Antibody Fv mutations against a Pseudovibrio DUF2780 domain-containing protein

The binder covers a largely helical surface of this Pseudovibrio DUF2780 protein. VH meets the N-terminal helix and the loop after it, while VL lies along a highly charged later helix, near the C-terminus. All structures and effects on binding here are computed, and none has been tested by experiment.

Target sequence: MHYLIDRLTCKMDISQEQAEAAVGALLSYIAKQLNAAEMQRIFDRFPRAKDLVSQAESHETSGLLGGLASPMSSPEPLLAALSEMTSKGLSIEEIQEVARETVDFARERVGDHSVEELLEKVPGLRQII

Starting Fv: VH: EVKLEESGGGLVQPGGSMKLSCATSGFTLSKAYMDWVRQSPEKGLEWVAEIDPFTEDGATYYAESVKGRFTISRDDSKRRVYLQMNTLRAEDTGIYYCTGIYGGYAAFAYWGQGTLVTVSA VL: DVVMTQTPLSLPVSLGNQASISCRSSQSLQRGNAKSRLHWYLQKPGQSPKLLIYKVSKRYSGVPDRFSGSGSGTDFTLKISRVEAEDLGVYFCSQNEYRPYTFGSGTKLEIK

Predicted complex (target, then binder):
């Protein structure tokens, strides 16, 4: 995940703190969709992902999930992730780019098949990329 | 202020070797993508190689035309990027630019002045 | 590989007039709602390329607002609203969405 953060800040006008918060929120959302064995396989391939997830889960937003909740019919974990990222100053476009860069990074390391299995189990992720 | 300065070009015979160097300043080299791009009258601007931001293993990527012959590397403590070129061919002739992706643009925002490599029998 | 095709290759223009340069990619550079990684560079004689426009339409620092970029998918355009003598040189489009990163062949902007 260290390289993913640098990859994001090289290619997007966002801070390192924003990138870490966004990736952490995204991974926390994914973790809530998977069982423990599935998530452990992700942590085995991306050891620093656990730290980013822990950081994201120790933060709670007091903010509302406003317009994102109403029109999208989203599950609560997805709305929480979107709310956390917008509370850190990311636009919806930036959130979508973070999600795509994260999925592309994973695809480069674990291959298309593993990523497509993940997207089947986390359909909200497919929706935002 | 970001500065990139290439050196090490010159005349070399086919089959020979040459090592280019790029001195960098004004940014954290370890956090940047660093690239070599070359320019010739026949092929114009051609991306040659890239090294990703700091990793202990450092991922590298190459144009197919140079794969196996060229090696990009860097030394963060010396603030330098290198291109080792082996088994040189006439079609490798050109001006070689040090450039990179840094600062949020996703584009090559910073370029050196280039160093000329001439491969001629 | 993504092939970048520029037209025209040579563009004579009178000072003060508008110039327009086309760039077409052999594959779509569209990536959901994000801006394509399609960029424009200017190379003046004896100099290295310099970034003008990044991500289709964003002007790099110090680039005058007479330069504008637009387009999507496979078709992109650079416009200069009032050409000045300092704008003369060779313009290149480039994509770095897919490795190998590729450049157009260039458009030479010159005085008519």
């Amino acid at each position: 995940m260290h390289y993913l953060i640098d990859r994001l800040t090289c290619k997007m006008d966002i801070s390192q703190e924003q990138a870490e918060a966004a990736v952490g929120a995204l991974l926390s959302y994914i973790a809530k969709q998977l069982n423990a064995a599935e998530m452990q396989r992700i942590f085995d391939r991306f050891p620093r992902a656990k730290d980013l997830v822990s950081q994201a889960e120790s933060h709670e937003t007091s903010g509302l999930l406003g317009g994102l909740a109403s029109p999208m019919s989203s599950p609560e974990p997805l709305l929480a992730a979107l709310s956390e990222m917008t509370s850190k100053g990311l636009s919806i476009e930036e959130i979508q780019e973070v999600a795509r860069e994260t999925v592309d990074f994973a695809r480069e390391r674990v291959g298309d098949h593993s990523v497509e299995e993940l997207l089947e189990k986390v359909p909200g992720l497919r929706q935002i990329i | 202020e970001v500065k990139l300065e290439e050196s090490g070009g010159g005349l070399v015979q086919p089959g020979g070797s040459m090592k280019l160097s790029c001195a960098t300043s004004g940014f954290t080299l370890s956090k940047a993508y660093m690239d070599w791009v070359r320019q010739s009258p026949e092929k114009g601007l051609e991306w040659v190689a890239e090294i990703d931001p700091f990793t202990e293993d450092g991922a590298t990527y190459y144009a197919e035309s140079v794969k196996g012959r060229f090696t990009i590397s860097r030394d963060d403590s010396k603030r330098r990027v290198y291109l080792q070129m082996n088994t040189l061919r006439a079609e490798d002739t050109g001006i070689y630019y040090c450039t990179g992706i840094y600062g949020g643009y996703a584009a090559f925002a910073y370029w050196g002045q280039g160093t000329l490599v001439t491969v001629s029998a | 590989d993504v092939v970048m095709t520029q037209t025209p290759l040579s563009l004579p223009v009178s000072l003060g007039n508008q110039a327009s340069i086309s760039c077409r990619s052999s594959q779509s550079l569209q990536r959901g709602n994000a801006k394509s990684r399609l960029h424009w560079y200017l190379q003046k004689p004896g100099q290295s390329p310099k970034l003008l426009i990044y991500k289709v339409s964003k002007r790099y620092s110090g680039v005058p607002d007479r330069f504008s970029g637009s387009g999507s998918g496979t078709d992109f355009t650079l416009k200069i609203s009032r050409v000045e003598a300092e704008d003369l040189g060779v313009y290149f489009c480039s994509q770095n969405e897919y490795r190998p990163y590729t450049f157009g062949s260039g458009t030479k902007l010159e005085i008519k």

Numbering runs sequentially along each chain rather than by an antibody scheme. Binder residues are marked VH or VL, and the parent sequence is the best design at that point.

1. Summary for VH Gly104→Asn: a large predicted setback. In the parent sequence, this CDR-H3 glycine makes backbone hydrogen bonds with target Thr9 and Cys10, but the variant cannot be placed reliably on the target. Such close backbone pairing may leave little room for a side chain, or need a conformation that favors glycine.

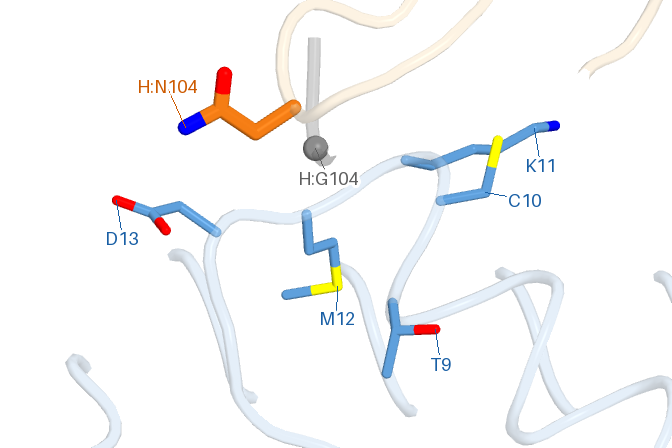
VH Gly104→Asn beside target Thr9 to Asp13, with the old side chain gray, the new one orange and target residues blue. The close-ups each come from a single predicted structure, whose polar contacts are dashed; a bond that most other predictions lack is treated as absent in the text.

2. Introduced into the parent sequence, VH Gly104→Ser produces a large loss in predicted binding. Again no dependable complex emerges to preserve the pairing with target Thr9 and Cys10. Serine is small, so the difficulty seems to be having a side chain here at all.

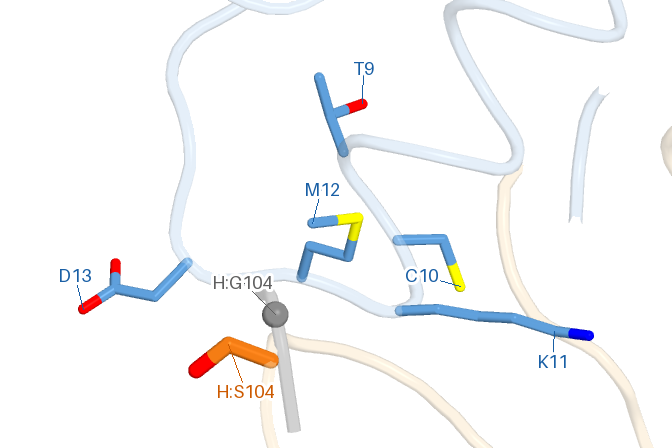
VH Gly104→Ser beside target Thr9 to Asp13.

3. Carrying VH Ile101→Val, the binder is severely impaired in modeled binding. The isoleucine packs against target Cys10, whereas the valine variant has no convincing binding mode. One methylene is a small loss for so large an effect, so the isoleucine may also brace CDR-H3.

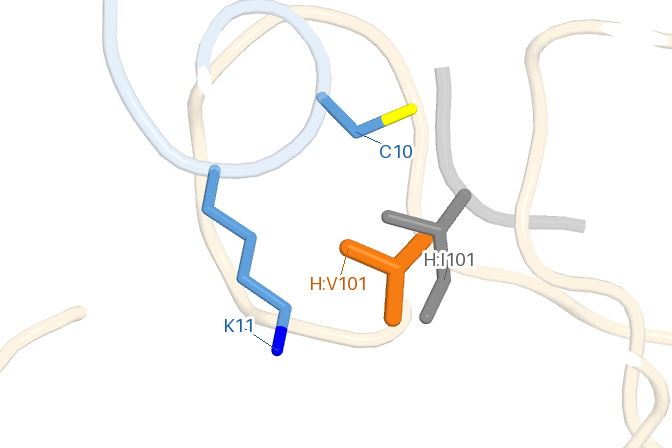
VH Ile101→Val with target Cys10 and Lys11.

4. With VH Tyr105→Asp, predicted binding suffers badly. The tyrosine only grazes target Cys10, which hardly explains why the variant's placement becomes uncertain. Exchanging an aromatic ring for a short, charged group may disturb the loop around neighboring VH Gly104.

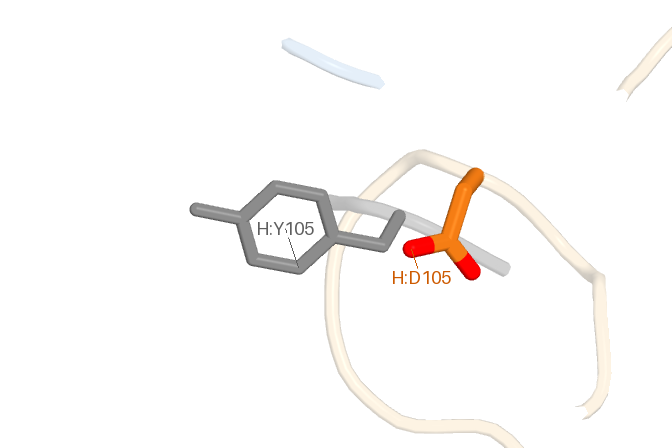
VH Tyr105→Asp, with no target residue near enough to draw.

5. For the VH Gly103→Trp variant, predicted binding deteriorates sharply. The glycine lightly touches target Thr9 and Cys10, and with tryptophan the model finds no credible arrangement. The indole is probably too bulky for a loop lying so near the helix end.

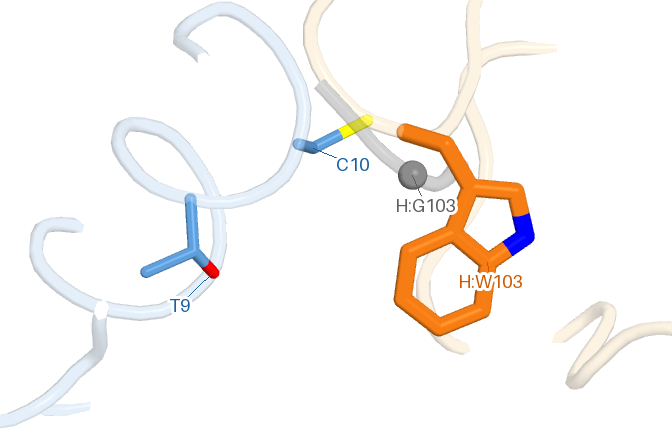
VH Gly103→Trp with target Thr9 and Cys10.

6. Summary for VL Arg31→Asn: a major setback in the prediction. This CDR-L1 arginine forms salt bridges with target Glu101 and Asp104 and lies against target Arg100 despite their like charges. Asparagine has neither the reach nor the charge for those bridges, which plausibly explains why no well-defined complex remains.

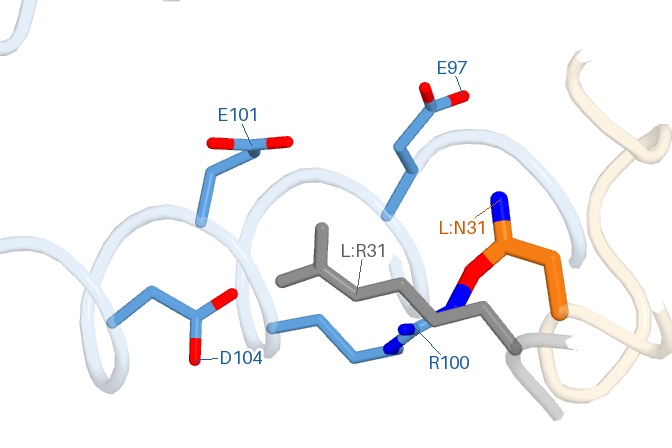
VL Arg31→Asn with target Glu97, Arg100, Glu101 and Asp104.

7. Introduced together, VH Pro53→Tyr/Phe54→Leu produce a large loss in computed binding. Both CDR-H2 residues originally brush target Tyr3, and the phenylalanine also brushes His2. The variant docks unreliably. Losing proline's rigidity or the aromatic ring could be responsible, but the effects cannot be separated.

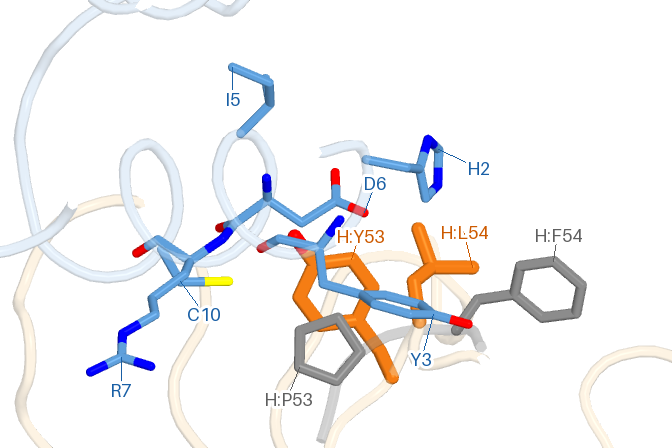
VH Pro53→Tyr/Phe54→Leu, overlaid on the parent pose, near target His2, Tyr3, Asp6, Arg7 and Cys10.

8. Carrying VH Asp57→Leu, the binder is impaired in predicted binding. The aspartate has no consistent target contact, the leucine just reaches target Tyr3, and VH Tyr33 gains a hydrogen bond to target Arg7. These contacts do not explain the loss, and the starting design remains the parent sequence.

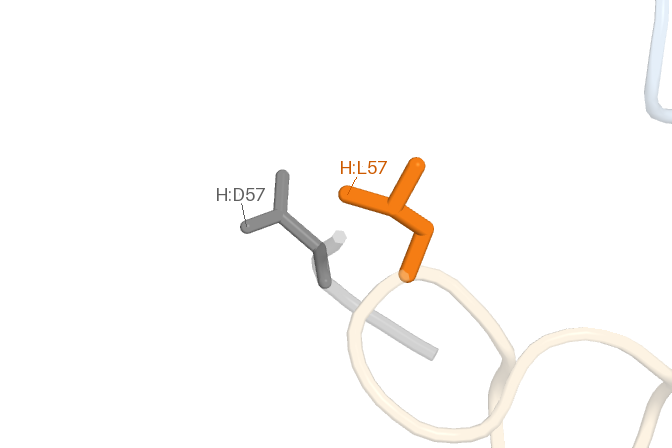
VH Asp57→Leu, with no target residue near enough to draw.

9. With VH Tyr33→Phe, predicted binding improves, and the mutation is carried forward. Either ring packs against target Arg7, Cys10 and Lys11, so the hydroxyl appears dispensable. Removing it may spare the cost of burying a polar group beside the cysteine and the aliphatic stems of the basic residues. VH Glu56 also comes to rest on target Tyr3, although VL Glu97 moves near the like-charged target Asp104.

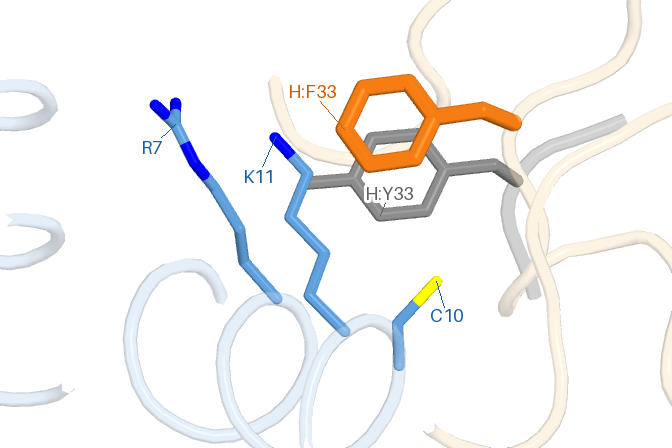
VH Tyr33→Phe with target Arg7, Cys10 and Lys11.

10. For the VH Gly104→Tyr/VL Gly32→Val variant, modeled binding deteriorates greatly. In the parent sequence, VH Gly104 pairs with the backbone of target Cys10 and VL Gly32 skims target Ile129; the variant has no trustworthy pose. The earlier results at VH position 104 make the tyrosine a sufficient suspect, leaving the valine's effect unknown.

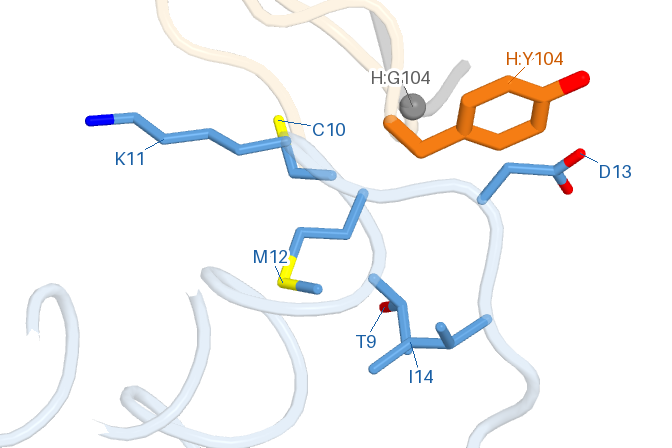
VH Gly104→Tyr, overlaid on the parent pose, beside target Thr9 to Ile14.

11. Summary for VH Thr55→Asn/Tyr102→Phe: a predicted setback. VH position 55 keeps its marginal contact with target Tyr3 and Arg109, as does VH position 102 with target Cys10, while VH Lys31 gains packing against target Asp6. Nothing here accounts for the decline, and neither mutation can be singled out.

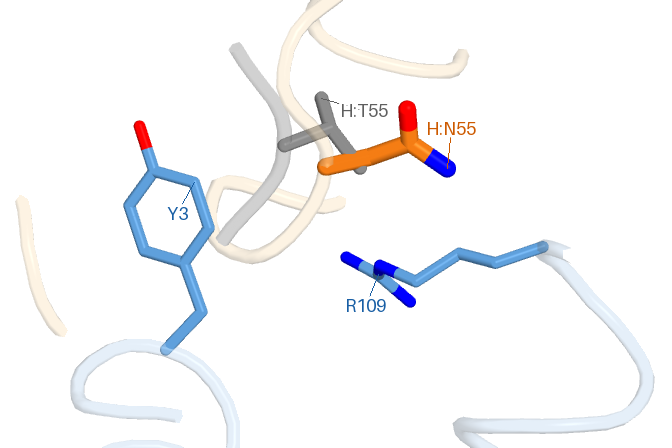
VH Thr55→Asn with target Tyr3 and Arg109.

12. Introduced into the parent sequence, VL Lys35→Ile produces a gain in predicted binding and is kept. The lysine packs against target Glu93 without a salt bridge; isoleucine packs against both Glu93 and Glu97, and VL Ala34 settles onto target Arg100. VL Arg31 loses its bridges to target Glu97 and Glu101, while the repulsive approach of VL Glu97 to target Asp104 disappears. A branched hydrophobe may fit the glutamates' methylene groups better than a flexible lysine, even on this acidic surface.

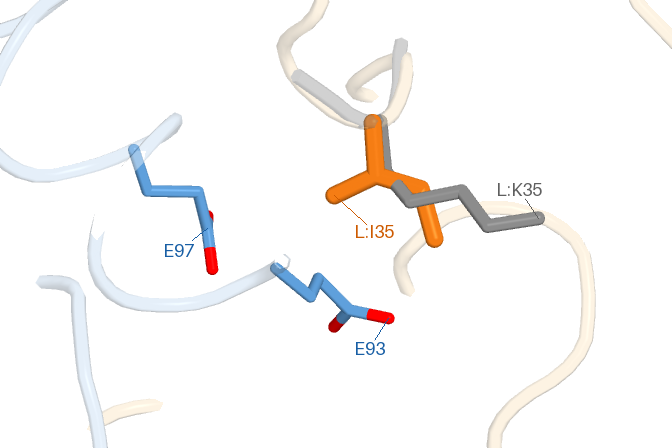
VL Lys35→Ile with target Glu93 and Glu97.

13. Carrying VH Ala106→Val, the binder is impaired in computed binding. Both residues pack against target Lys11, but VL Lys55 loses its hydrogen bond to that lysine's backbone and gains a salt bridge with target Glu93. VL Ala34 and Ile35 also lose their packing on target Glu97. The extra bulk seems to nudge the target out of its fit with VL.

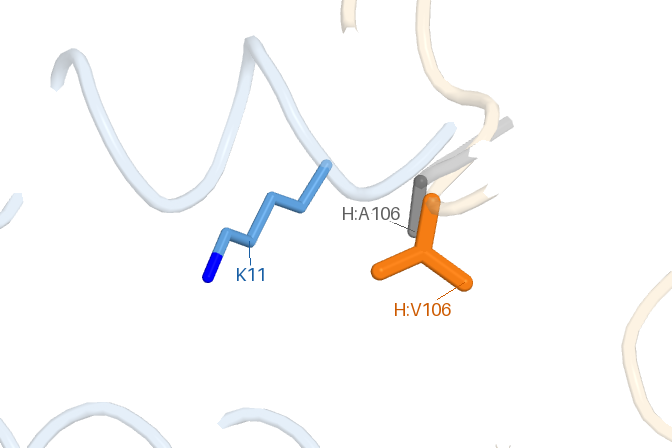
VH Ala106→Val with target Lys11.

14. With VL Asn33→Thr, predicted binding is essentially unaffected. The asparagine packs against target Gln96 and hydrogen-bonds to the backbone of target Gln127 and Ile129. Threonine keeps the packing and the Ile129 bonds, trades Gln127 for Ile128, and adds a hydrogen bond to Gln96. One polar network apparently substitutes for another, and the parent sequence stays as it is.

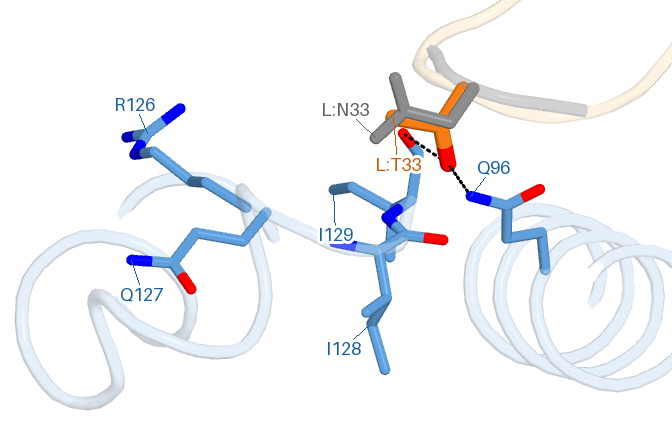
VL Asn33→Thr with target Gln96 and Arg126 to Ile129.

15. For the VH Gly58→Val/VL Asn33→Leu variant, predicted binding improves, and both mutations enter the parent sequence. VH position 58 has no persistent target contact before or after. The leucine gives up asparagine's side-chain hydrogen bonds and packs against target Pro75 and Ile128 as well as Gln96. Its backbone now pairs with target Ile128, VL Gly32 takes over the pairing with target Ile129, and VL Ile35 leaves target Glu93. Covering this hydrophobic patch is a plausible source of the gain, though no variant isolates the leucine.

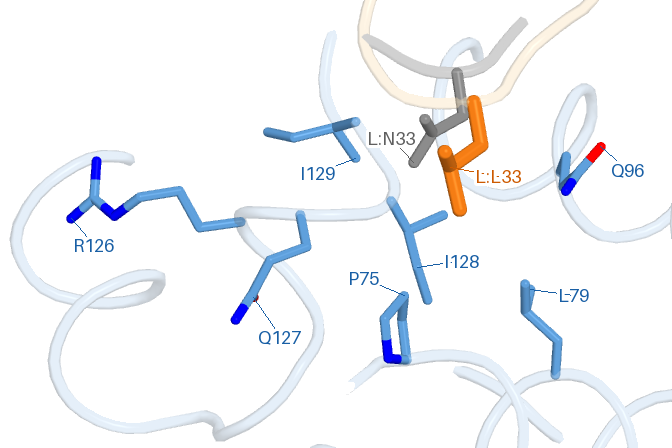
VL Asn33→Leu with target Pro75, Leu79, Gln96 and Arg126 to Ile129.

16. Summary for VH Gly104→Leu: a large predicted setback. A complex is still modeled, but the backbone pairing slips: VH Leu104 and Tyr105 bond to target Lys11, and VH Gly103 takes over target Cys10. VH Asp52 gains a salt bridge with target Arg7, yet VH Ala106 leaves target Lys11, and VL Leu33 loses its packing on target Gln96 and its backbone bond to Ile128. As with the other replacements, a side chain here seems incompatible with the original fit.

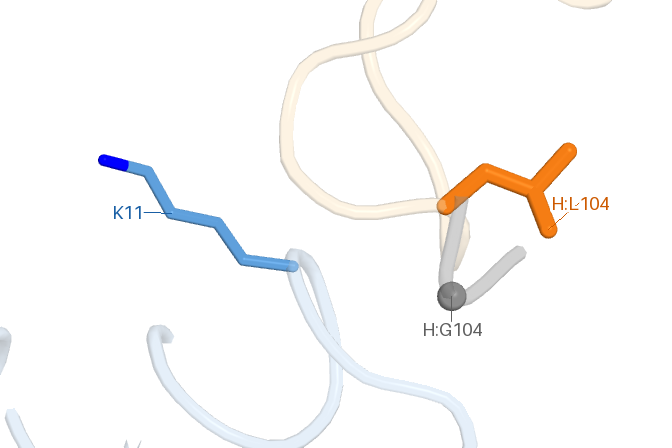
VH Gly104→Leu with target Lys11, the earlier binder overlaid on the new pose.

17. Introduced into the parent sequence, VH Thr55→Tyr/Gly103→Asn produce no net change in predicted binding and are not retained. Where threonine only skims target Tyr3 and Arg109, tyrosine packs against Arg109 and hydrogen-bonds to Glu108 and, through a backbone group, to Tyr3. The asparagine lightly touches target Thr9 and Cys10, much as glycine touches Cys10. VH position 103 can evidently hold a modest side chain in this context, although any cost could be masked by the tyrosine's new contacts.

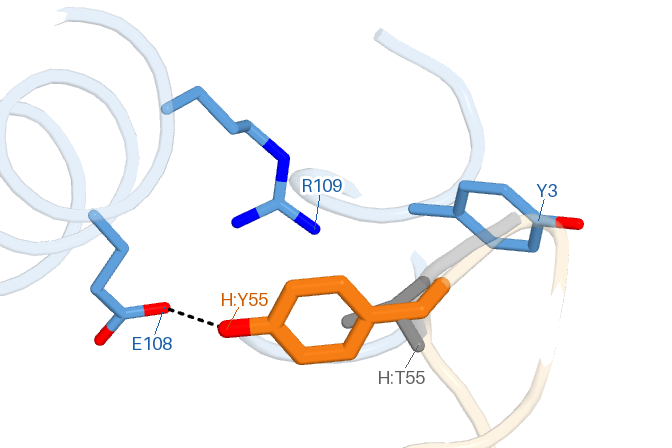
VH Thr55→Tyr with target Tyr3, Glu108 and Arg109.

The best design overall is variant 15, which combines VH Tyr33→Phe/Gly58→Val with VL Asn33→Leu/Lys35→Ile. It is predicted to bind far better than the starting Fv, with a confidently modeled interface.

Final Fv: VH: EVKLEESGGGLVQPGGSMKLSCATSGFTLSKAFMDWVRQSPEKGLEWVAEIDPFTEDVATYYAESVKGRFTISRDDSKRRVYLQMNTLRAEDTGIYYCTGIYGGYAAFAYWGQGTLVTVSA VL: DVVMTQTPLSLPVSLGNQASISCRSSQSLQRGLAISRLHWYLQKPGQSPKLLIYKVSKRYSGVPDRFSGSGSGTDFTLKISRVEAEDLGVYFCSQNEYRPYTFGSGTKLEIK

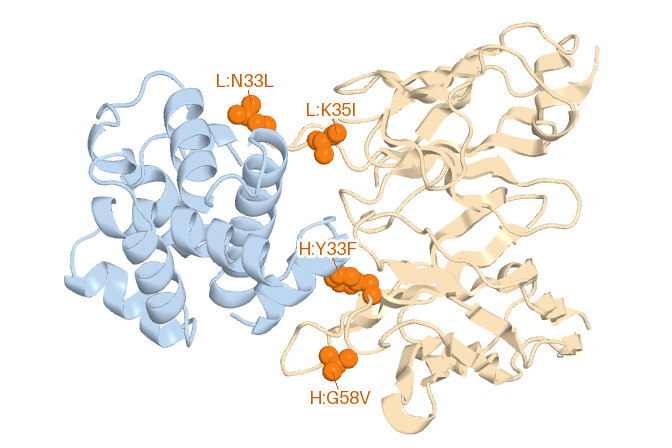
The final complex, with the target pale blue, the binder pale orange and side chains that differ from the start as orange spheres.

At the target's N-terminal helix, the predictions favor a close, largely nonpolar fit. VH Gly104 pairs with the backbone of target Cys10, and VH Ala106 offers a small side chain to target Lys11. VH position 101 prefers isoleucine to valine, and VH position 33 prefers phenylalanine to tyrosine against target Arg7, Cys10 and Lys11. In the final model, VH Phe54 also covers target Tyr3, Asp6, Arg7 and Cys10.

Along the charged helix, they favor long basic side chains alongside hydrophobic packing. VL Arg31 bridges to target Asp104, and the final model also pairs VL Arg37, Lys55, Lys58 and Glu97 with target Glu101, Glu97, Glu93 and Arg100, respectively. Isoleucine suits VL position 35 against target Glu97. Leucine at VL position 33, tested only together with VH Val58, covers target Pro75 and Ile128.

The predictions argue against any side chain at VH position 104, tryptophan at VH 103, extra bulk at VH 106, aspartate at VH 105, leucine at VH 57, and trading VL Arg31 for a short neutral residue. They also disfavor the paired mutations tried at VH 53/54 and VH 55/102. Added hydrogen bonds or salt bridges alone are a poor guide, since several variants gain them with no improvement in predicted binding.